# An antibody Fv against a HicA family toxin, substitution by substitution

The surface covered by this Fv was mostly loop and helix: a basic N-terminal stretch, a histidine patch, and an aspartate leading into a helix with hydrophobic and basic side chains. It belonged to a type II toxin-antitoxin system HicA family toxin from a Candidatus Woesearchaeota archaeon. Nothing here was measured; all structures and effects were predicted.

Target: MKIPRNISGIEVIKVLVKYYGWEVYRRQGSHVTLKKRSEVEILTVPLHFQLDIGTFLAILRKANIEKEDFLKKL

Starting Fv: VH: EVQLQQSGAELVRPGASVKLSCTASGFTISNGYVHWVKQRPEQGLEWIGRIYPGDGDTRYAPKFQDKATITADTSSNTAYLQLSSLTSEDTAVYYCTRHYYGANDFEDYWGQGTTLTVSS VL: DIQMTQTTSSLSASLGDRVTISCRASQDIDYVVNWYQQKPDGTVKLLIYYADDLASGVPSRFSGSGSGTDYSLTISNLEQEDIATYFCQQYYDKPWTFGGGTKLEIK

In silico complex, binder last:
Amino acid sequence: MKIPRNISGIEVIKVLVKYYGWEVYRRQGSHVTLKKRSEVEILTVPLHFQLDIGTFLAILRKANIEKEDFLKKL
Amino acid sequence: EVQLQQSGAELVRPGASVKLSCTASGFTISNGYVHWVKQRPEQGLEWIGRIYPGDGDTRYAPKFQDKATITADTSSNTAYLQLSSLTSEDTAVYYCTRHYYGANDFEDYWGQGTTLTVSS
Amino acid sequence: DIQMTQTTSSLSASLGDRVTISCRASQDIDYVVNWYQQKPDGTVKLLIYYADDLASGVPSRFSGSGSGTDYSLTISNLEQEDIATYFCQQYYDKPWTFGGGTKLEIK
Repeated sequence: MKIPRNISGIEVIKVLVKYYGWEVYRRQGSHVTLKKRSEVEILTVPLHFQLDIGTFLAILRKANIEKEDFLKKL
Repeated sequence: EVQLQQSGAELVRPGASVKLSCTASGFTISNGYVHWVKQRPEQGLEWIGRIYPGDGDTRYAPKFQDKATITADTSSNTAYLQLSSLTSEDTAVYYCTRHYYGANDFEDYWGQGTTLTVSS
Repeated sequence: DIQMTQTTSSLSASLGDRVTISCRASQDIDYVVNWYQQKPDGTVKLLIYYADDLASGVPSRFSGSGSGTDYSLTISNLEQEDIATYFCQQYYDKPWTFGGGTKLEIK
């Protein structure tokens, strides 16, 4: 399943919040920090209109989310 | 019509700094990434880093972290690469490139390259 | 860092030939690879993105394939204008890295 070519940071945040239990913690300029009560990790998501694929995949790895499962929620 | 125009060749002495420019025409750089790439004949192509000009967010390859500074000016549609403390290892051709998904097209353009020569 | 290896540094072929240029990543990169053409004058142009998608304005005689760690660029029906060096480039994880290049000559 190919990664969509124009995933935005806002779309990633929405899916993380809606389906994976992450919460917006704060905004630092054009980056948003998310945290999840059951995790020690925090996520930082750039508010870019077209998130580069490497950044998108790194966010999923840090969140321990399978790429295919995430893409179904877009 | 669409292009990245880079500044002209530079001849500089070791220890100096230089600032290379990359101006876009036919599109606006603020909604995509501008990347810088170094090319030497024996070393191939090396990614230096990138900027998202819309918010100034930068990322660098570790080997360039203390060598390069990437900036952009969205009002002039121009990205910049500054290289400091120049040595002979910095002699190369430097390319700027853009990676952007347009409405119906993928856009990946390279500038013509800027030759930097660092010589005593 | 992810290493990209193009084991063939140069090859010669005849007009009309079909050639395949290979690229291997040091880990699975999930199709996140581009192919670039650099002409002798230094001009660089994207040919293939995301392993097998043809870039706008690129002739259909260029194609990409592969998966996992192994990727290929195929050029069918070689033309004189195809004299160039071809690079693969991964953008799966930073820093982005390039293969060493394959120089194509027409004999």

Binder residues carry HC (heavy chain) or LC (light chain), and unprefixed residues are the target's. Numbering is sequential along each chain. Each mutant was made from, and compared with, the parent sequence, meaning the best design up to that point.

## The histidine patch and target Arg5

By the model's reckoning, the HC p.Asp55Gly mutant was a weaker binder than the parent sequence. In CDR-H2, the aspartate had hydrogen-bonded to Ser30 and His48. Glycine has no side chain to do that, a plausible cause, although the mutant could not be placed reliably on the target.

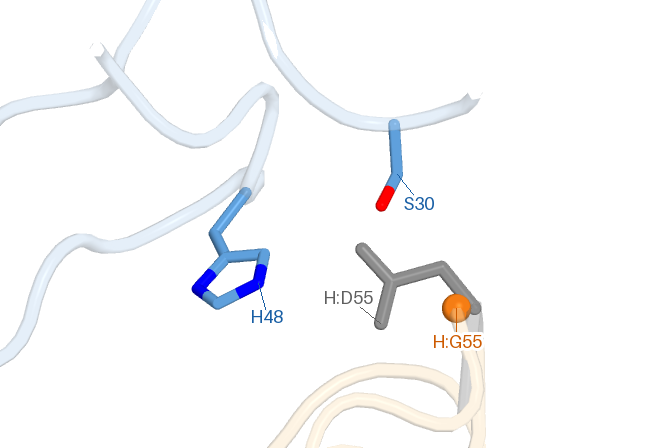
HC p.Asp55Gly, with the old side chain in gray, the new residue in orange, and target Ser30 and His48 in blue. Dashes in these pictures mark polar contacts in a single prediction; the text follows the consensus of the predictions, so the two can differ.

With HC p.Phe106Asp/LC p.Ala55Glu, predicted association with the target seemed to improve greatly. Neither original residue had made steady contact. Now LC Glu55 in CDR-L2 formed a salt bridge with Arg5, HC Asp106 in CDR-H3 rested against that arginine, and HC Tyr101 gained a hydrogen bond to it. Surrounding a positive charge with acids probably helped, though neither substitution was tested alone. This became the parent sequence.

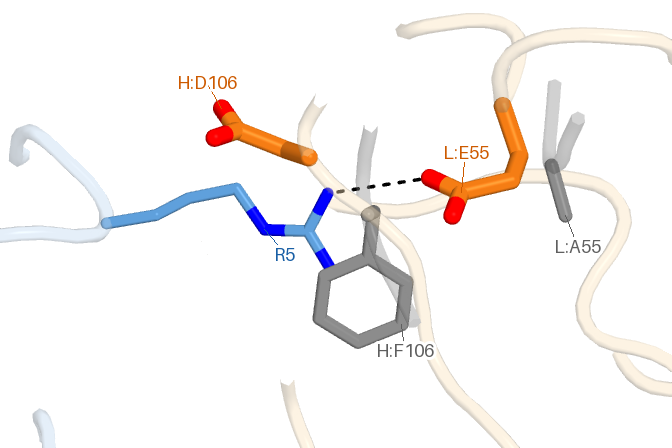
HC p.Phe106Asp/LC p.Ala55Glu with target Arg5.

## The stretch from target His48 to Ile53

Re: LC p.Tyr91Lys/p.Lys94Arg, the mutant was predicted to bind far more loosely. In CDR-L3, LC Tyr91 had lain against Ile53, and LC Lys94 had paired with Asp52. No trustworthy pose emerged, but I suspect a charged lysine was a poor neighbor for the hydrophobic isoleucine.

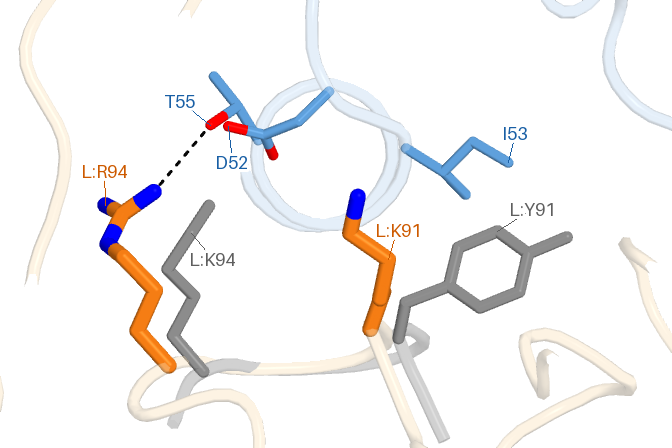
LC p.Tyr91Lys/p.Lys94Arg with target Asp52, Ile53 and Thr55.

Here's my read on HC p.Tyr52Lys/p.Tyr101Asn: probably a large loss in predicted affinity. HC Tyr52 had leaned on His48 and hydrogen-bonded to the Phe49 backbone, while HC Tyr101 had engaged Arg5 and Gln50. The mutant's placement was uncertain, so blaming lost aromatic surface is only an inference.

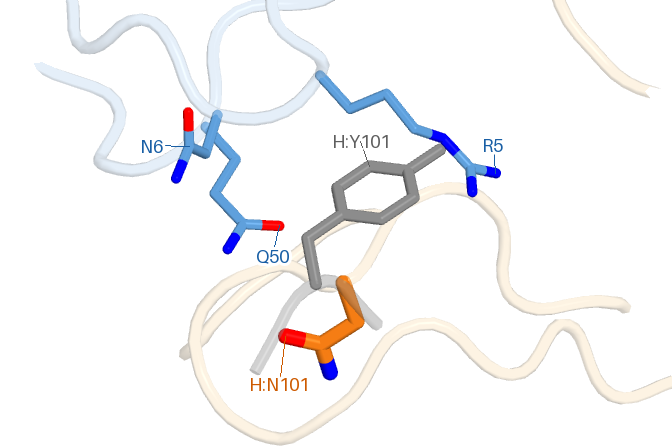
HC p.Tyr101Asn laid onto the parent sequence's pose, with target Arg5, Asn6 and Gln50.

## The basic N-terminus

The model rated LC p.Asp52Val a weaker binder than the parent sequence. The CDR-L2 aspartate had formed a salt bridge with Lys2, whereas valine found no steady partner. That charge pair apparently mattered even with LC Asp53 next door.

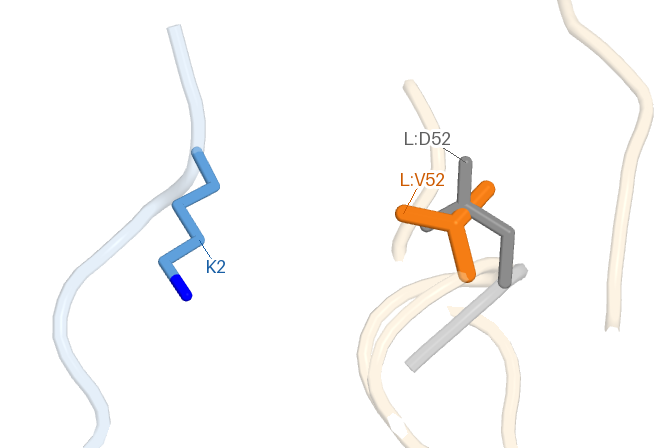
LC p.Asp52Val with target Lys2.

With HC p.Arg50Lys/LC p.Glu55Trp, modelled association seemed to deteriorate sharply. HC Arg50 had only grazed Asp52, but LC Glu55 had paired with Arg5. Swapping that acid for a bulky neutral ring was my main suspect, though the substitutions came together and gave no dependable pose.

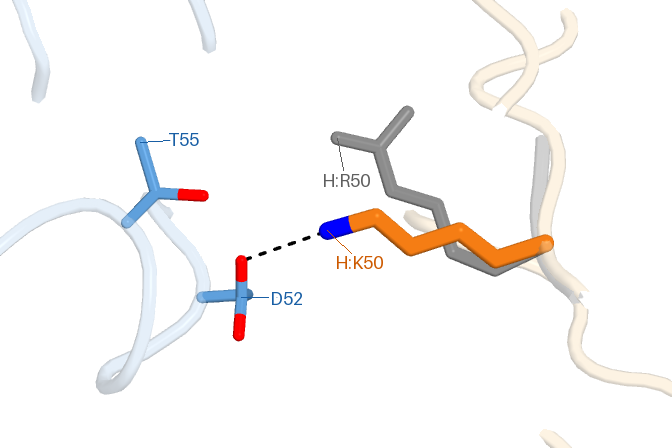
HC p.Arg50Lys with target Asp52 and Thr55.

## Target Asp52 and the start of the helix

As for LC p.Trp96Tyr, it was predicted to bind more tightly. Tryptophan had made no lasting contact, while tyrosine hydrogen-bonded to Asp52 and nestled against it and Gly54. A hydroxyl at the ring's tip apparently suited the carboxylate, enough to offset HC Tyr101 losing its hold on Arg5. The substitution was kept.

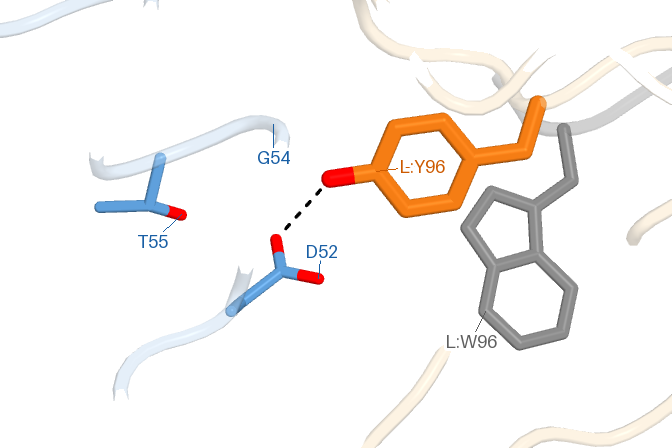
LC p.Trp96Tyr with target Asp52, Gly54 and Thr55.

My read on LC p.Lys94Tyr: probably a gain in computed affinity. Lysine's salt bridge with Asp52 gave way to a hydrogen bond, the bond to Thr55 persisted, and the ring covered Gly54, where the absent side chain lets a flat group approach. HC Arg50 now paired with Asp52 and bonded to Thr55, perhaps making up for the lost charge. This too was carried forward.

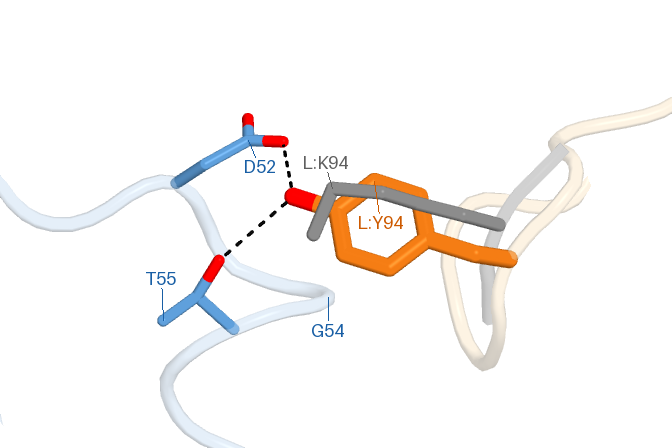
LC p.Lys94Tyr with target Asp52, Gly54 and Thr55.

## The flanking loops

By the model's reckoning, HC p.Asp57Tyr/LC p.Tyr50Phe was a weaker binder than the parent sequence. HC Tyr57 still touched His31 and His48 but lacked the hydrogen bond to His31. LC Phe50 lay against Ile3 and Ile53, without tyrosine's bonds to Lys67 and the Met1 backbone. LC Tyr31 picked those up, yet trading polar groups for plain packing apparently did not pay.

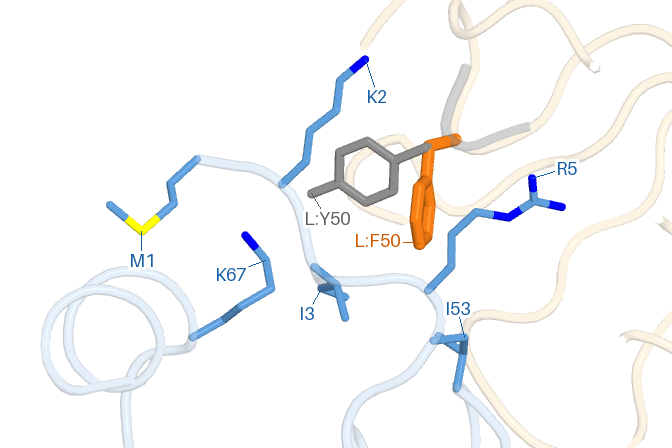
LC p.Tyr50Phe with target Met1, Lys2, Ile3, Ile53 and Lys67.

With HC p.Tyr101Leu/LC p.Tyr96Thr, predicted association seemed to deteriorate badly. HC Leu101 touched Asn6 and Gln50 but not Arg5, which tyrosine had held. LC Thr96, presumably too short, lost Asp52 and Gly54. Either loss could have dominated.

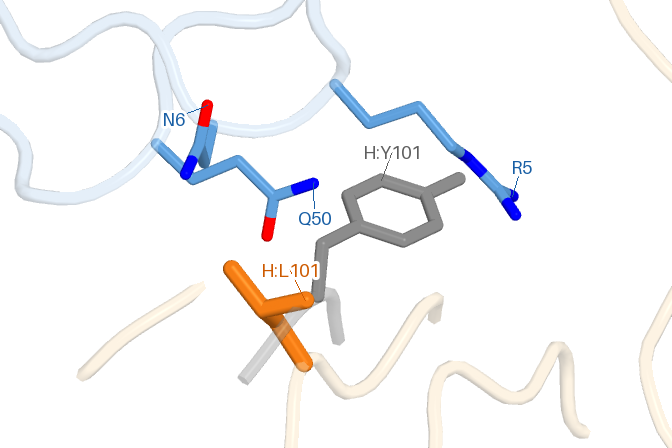
HC p.Tyr101Leu with target Arg5, Asn6 and Gln50.

## CDR-L3 along the helix

Re: LC p.Tyr92Arg, the prediction was looser binding. Tyrosine had rested on Leu57, its backbone hydrogen-bonded to Arg61. The replacement put a positive charge near Arg61, so repulsion and lost hydrophobic contact were likely causes.

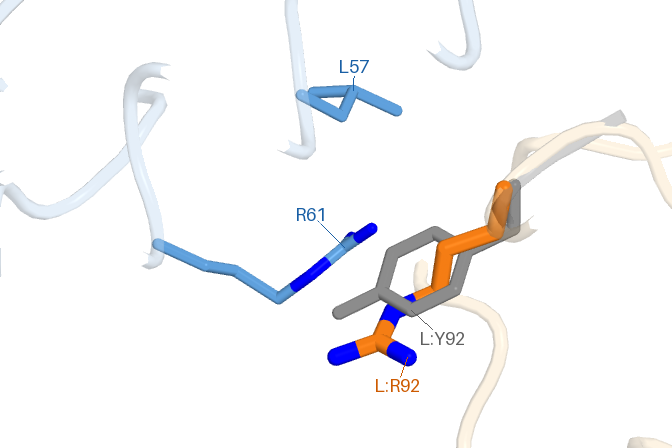
LC p.Tyr92Arg with target Leu57 and Arg61.

My read on LC p.Tyr94Asn: probably a loss in modelled affinity. Asparagine kept none of tyrosine's contacts with Asp52, Gly54 and Thr55, and the HC Arg50 salt bridge also vanished. Polarity without the ring's reach seemed insufficient.

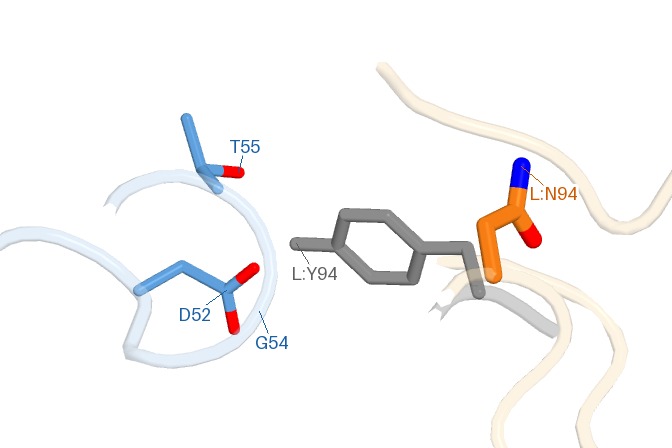
LC p.Tyr94Asn with target Asp52, Gly54 and Thr55.

The model judged LC p.Tyr50Leu/p.Tyr96Arg a weaker binder than the parent sequence. LC Leu50 contacted Lys2 and Arg5 but gave up Met1, Ile3 and Lys67. LC Arg96 left Gly54 and formed a salt bridge with Asp52, while HC Arg50 lost its own. The new charge pair may merely have displaced an existing one.

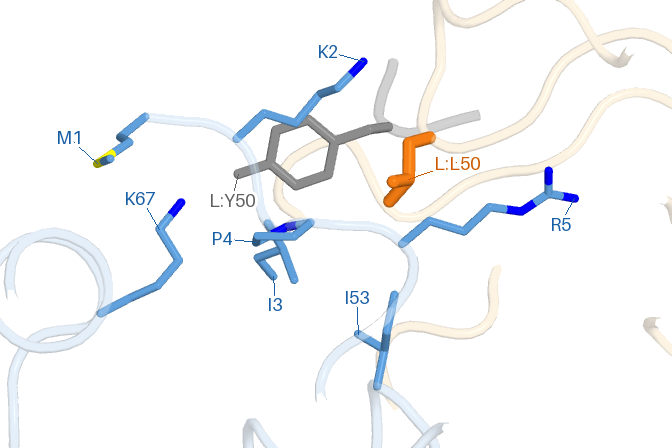
LC p.Tyr50Leu with target Met1 through Arg5, Ile53 and Lys67.

With LC p.Asp93Thr/p.Tyr96Pro, computed association seemed to deteriorate steeply. LC Thr93 only brushed Arg61, where aspartate had made a salt bridge, and LC Pro96 lost hold of Asp52 and Gly54. Weakening separate anchors on the helix at once could explain the size of the drop.

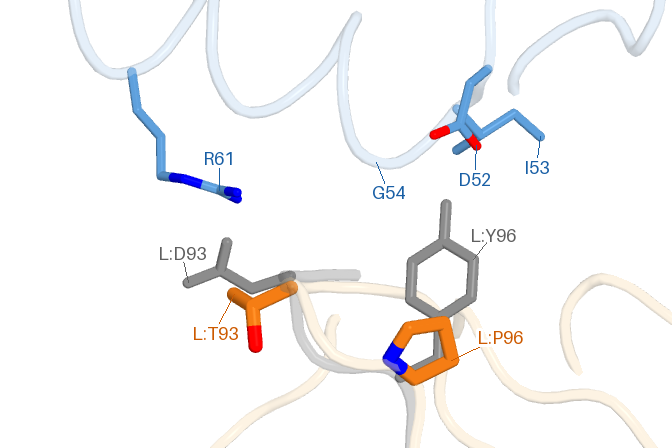
LC p.Asp93Thr/p.Tyr96Pro with target Asp52, Ile53, Gly54 and Arg61.

As for LC p.Tyr91Leu, it was predicted to bind far more loosely. Leucine still touched Ile53, so the direct contact did not explain this. LC Tyr92 and LC Asp93 lost contacts with Arg61, and HC Arg50 with Thr55, hinting that the ring had helped position the surrounding interface.

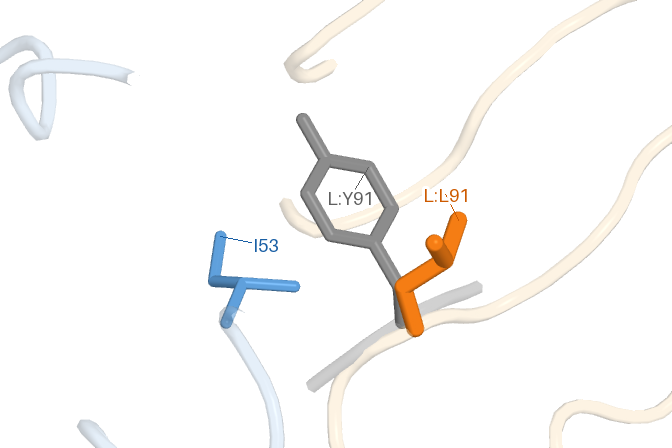
LC p.Tyr91Leu with target Ile53.

## The periphery and the histidine patch

Here's my read on HC p.His99Asn/LC p.Tyr31Glu: probably a gain in predicted affinity. Neither position, in CDR-H3 and CDR-L1 respectively, contacted the target steadily in the parent sequence or the mutant. LC Tyr50 gained a hydrogen bond to the Ile3 backbone, but the contacts explained little. Extra negative charge may have complemented the basic surface from a distance. Both substitutions were kept.

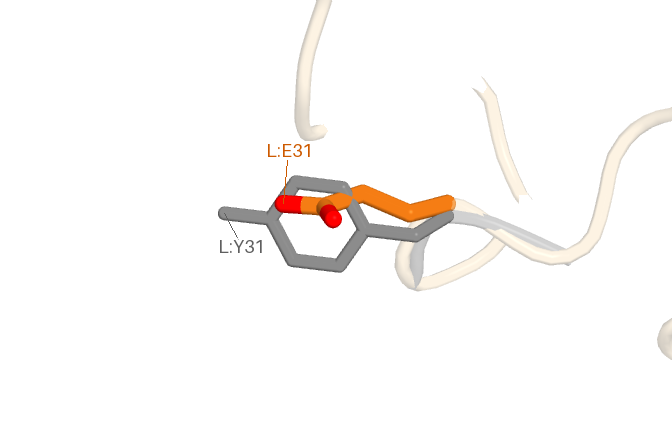
LC p.Tyr31Glu, with no target residue near enough to draw.

By the model's reckoning, HC p.Asp55Thr/LC p.Tyr91Phe was a far weaker binder than the parent sequence. HC Thr55 retained the hydrogen bond to His48 but not to Ser30, and HC Asp57 let go of His31. LC Phe91 still met Ile53. A disturbed histidine patch, the missing tyrosine hydroxyl, or both could have been responsible.

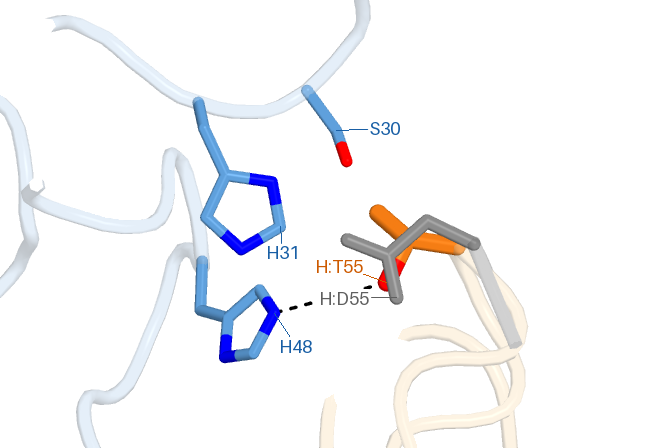
HC p.Asp55Thr with target Ser30, His31 and His48.

## The whole interface

The best design carried HC p.His99Asn/p.Phe106Asp and LC p.Tyr31Glu/p.Ala55Glu/p.Lys94Tyr/p.Trp96Tyr. It was predicted to bind far better than the starting Fv, with a confidently modelled interface.

Final Fv: VH: EVQLQQSGAELVRPGASVKLSCTASGFTISNGYVHWVKQRPEQGLEWIGRIYPGDGDTRYAPKFQDKATITADTSSNTAYLQLSSLTSEDTAVYYCTRNYYGANDDEDYWGQGTTLTVSS VL: DIQMTQTTSSLSASLGDRVTISCRASQDIDEVVNWYQQKPDGTVKLLIYYADDLESGVPSRFSGSGSGTDYSLTISNLEQEDIATYFCQQYYDYPYTFGGGTKLEIK

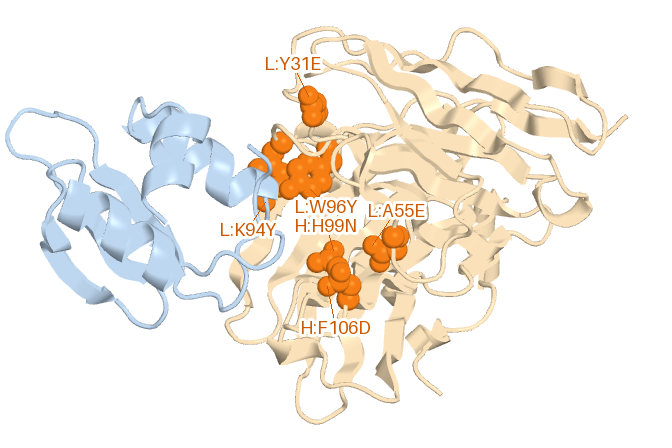
The final complex, with the target in pale blue, the binder in pale orange, and side chains changed from the start as orange spheres.

The predictions favored acids facing the target's bases: HC Asp106 and LC Glu55 at Arg5, LC Asp52 and LC Asp53 at Lys2, and LC Asp93 at Arg61. Around target Asp52 and Gly54, they favored tyrosines at LC 94 and LC 96, offering both ring and hydroxyl, with HC Arg50 supplying the countercharge.

They also favored keeping LC Tyr91 and LC Tyr92 over the helix's hydrophobic residues, and HC Asp55 at the histidine patch. Support for HC Tyr52, HC Asp57, HC Tyr101 and LC Tyr50 came only from combined substitutions. On this evidence, I would avoid neutralizing paired acids, adding positive charge along CDR-L3, or replacing interface tyrosines with smaller side chains, even ones that still reach the target.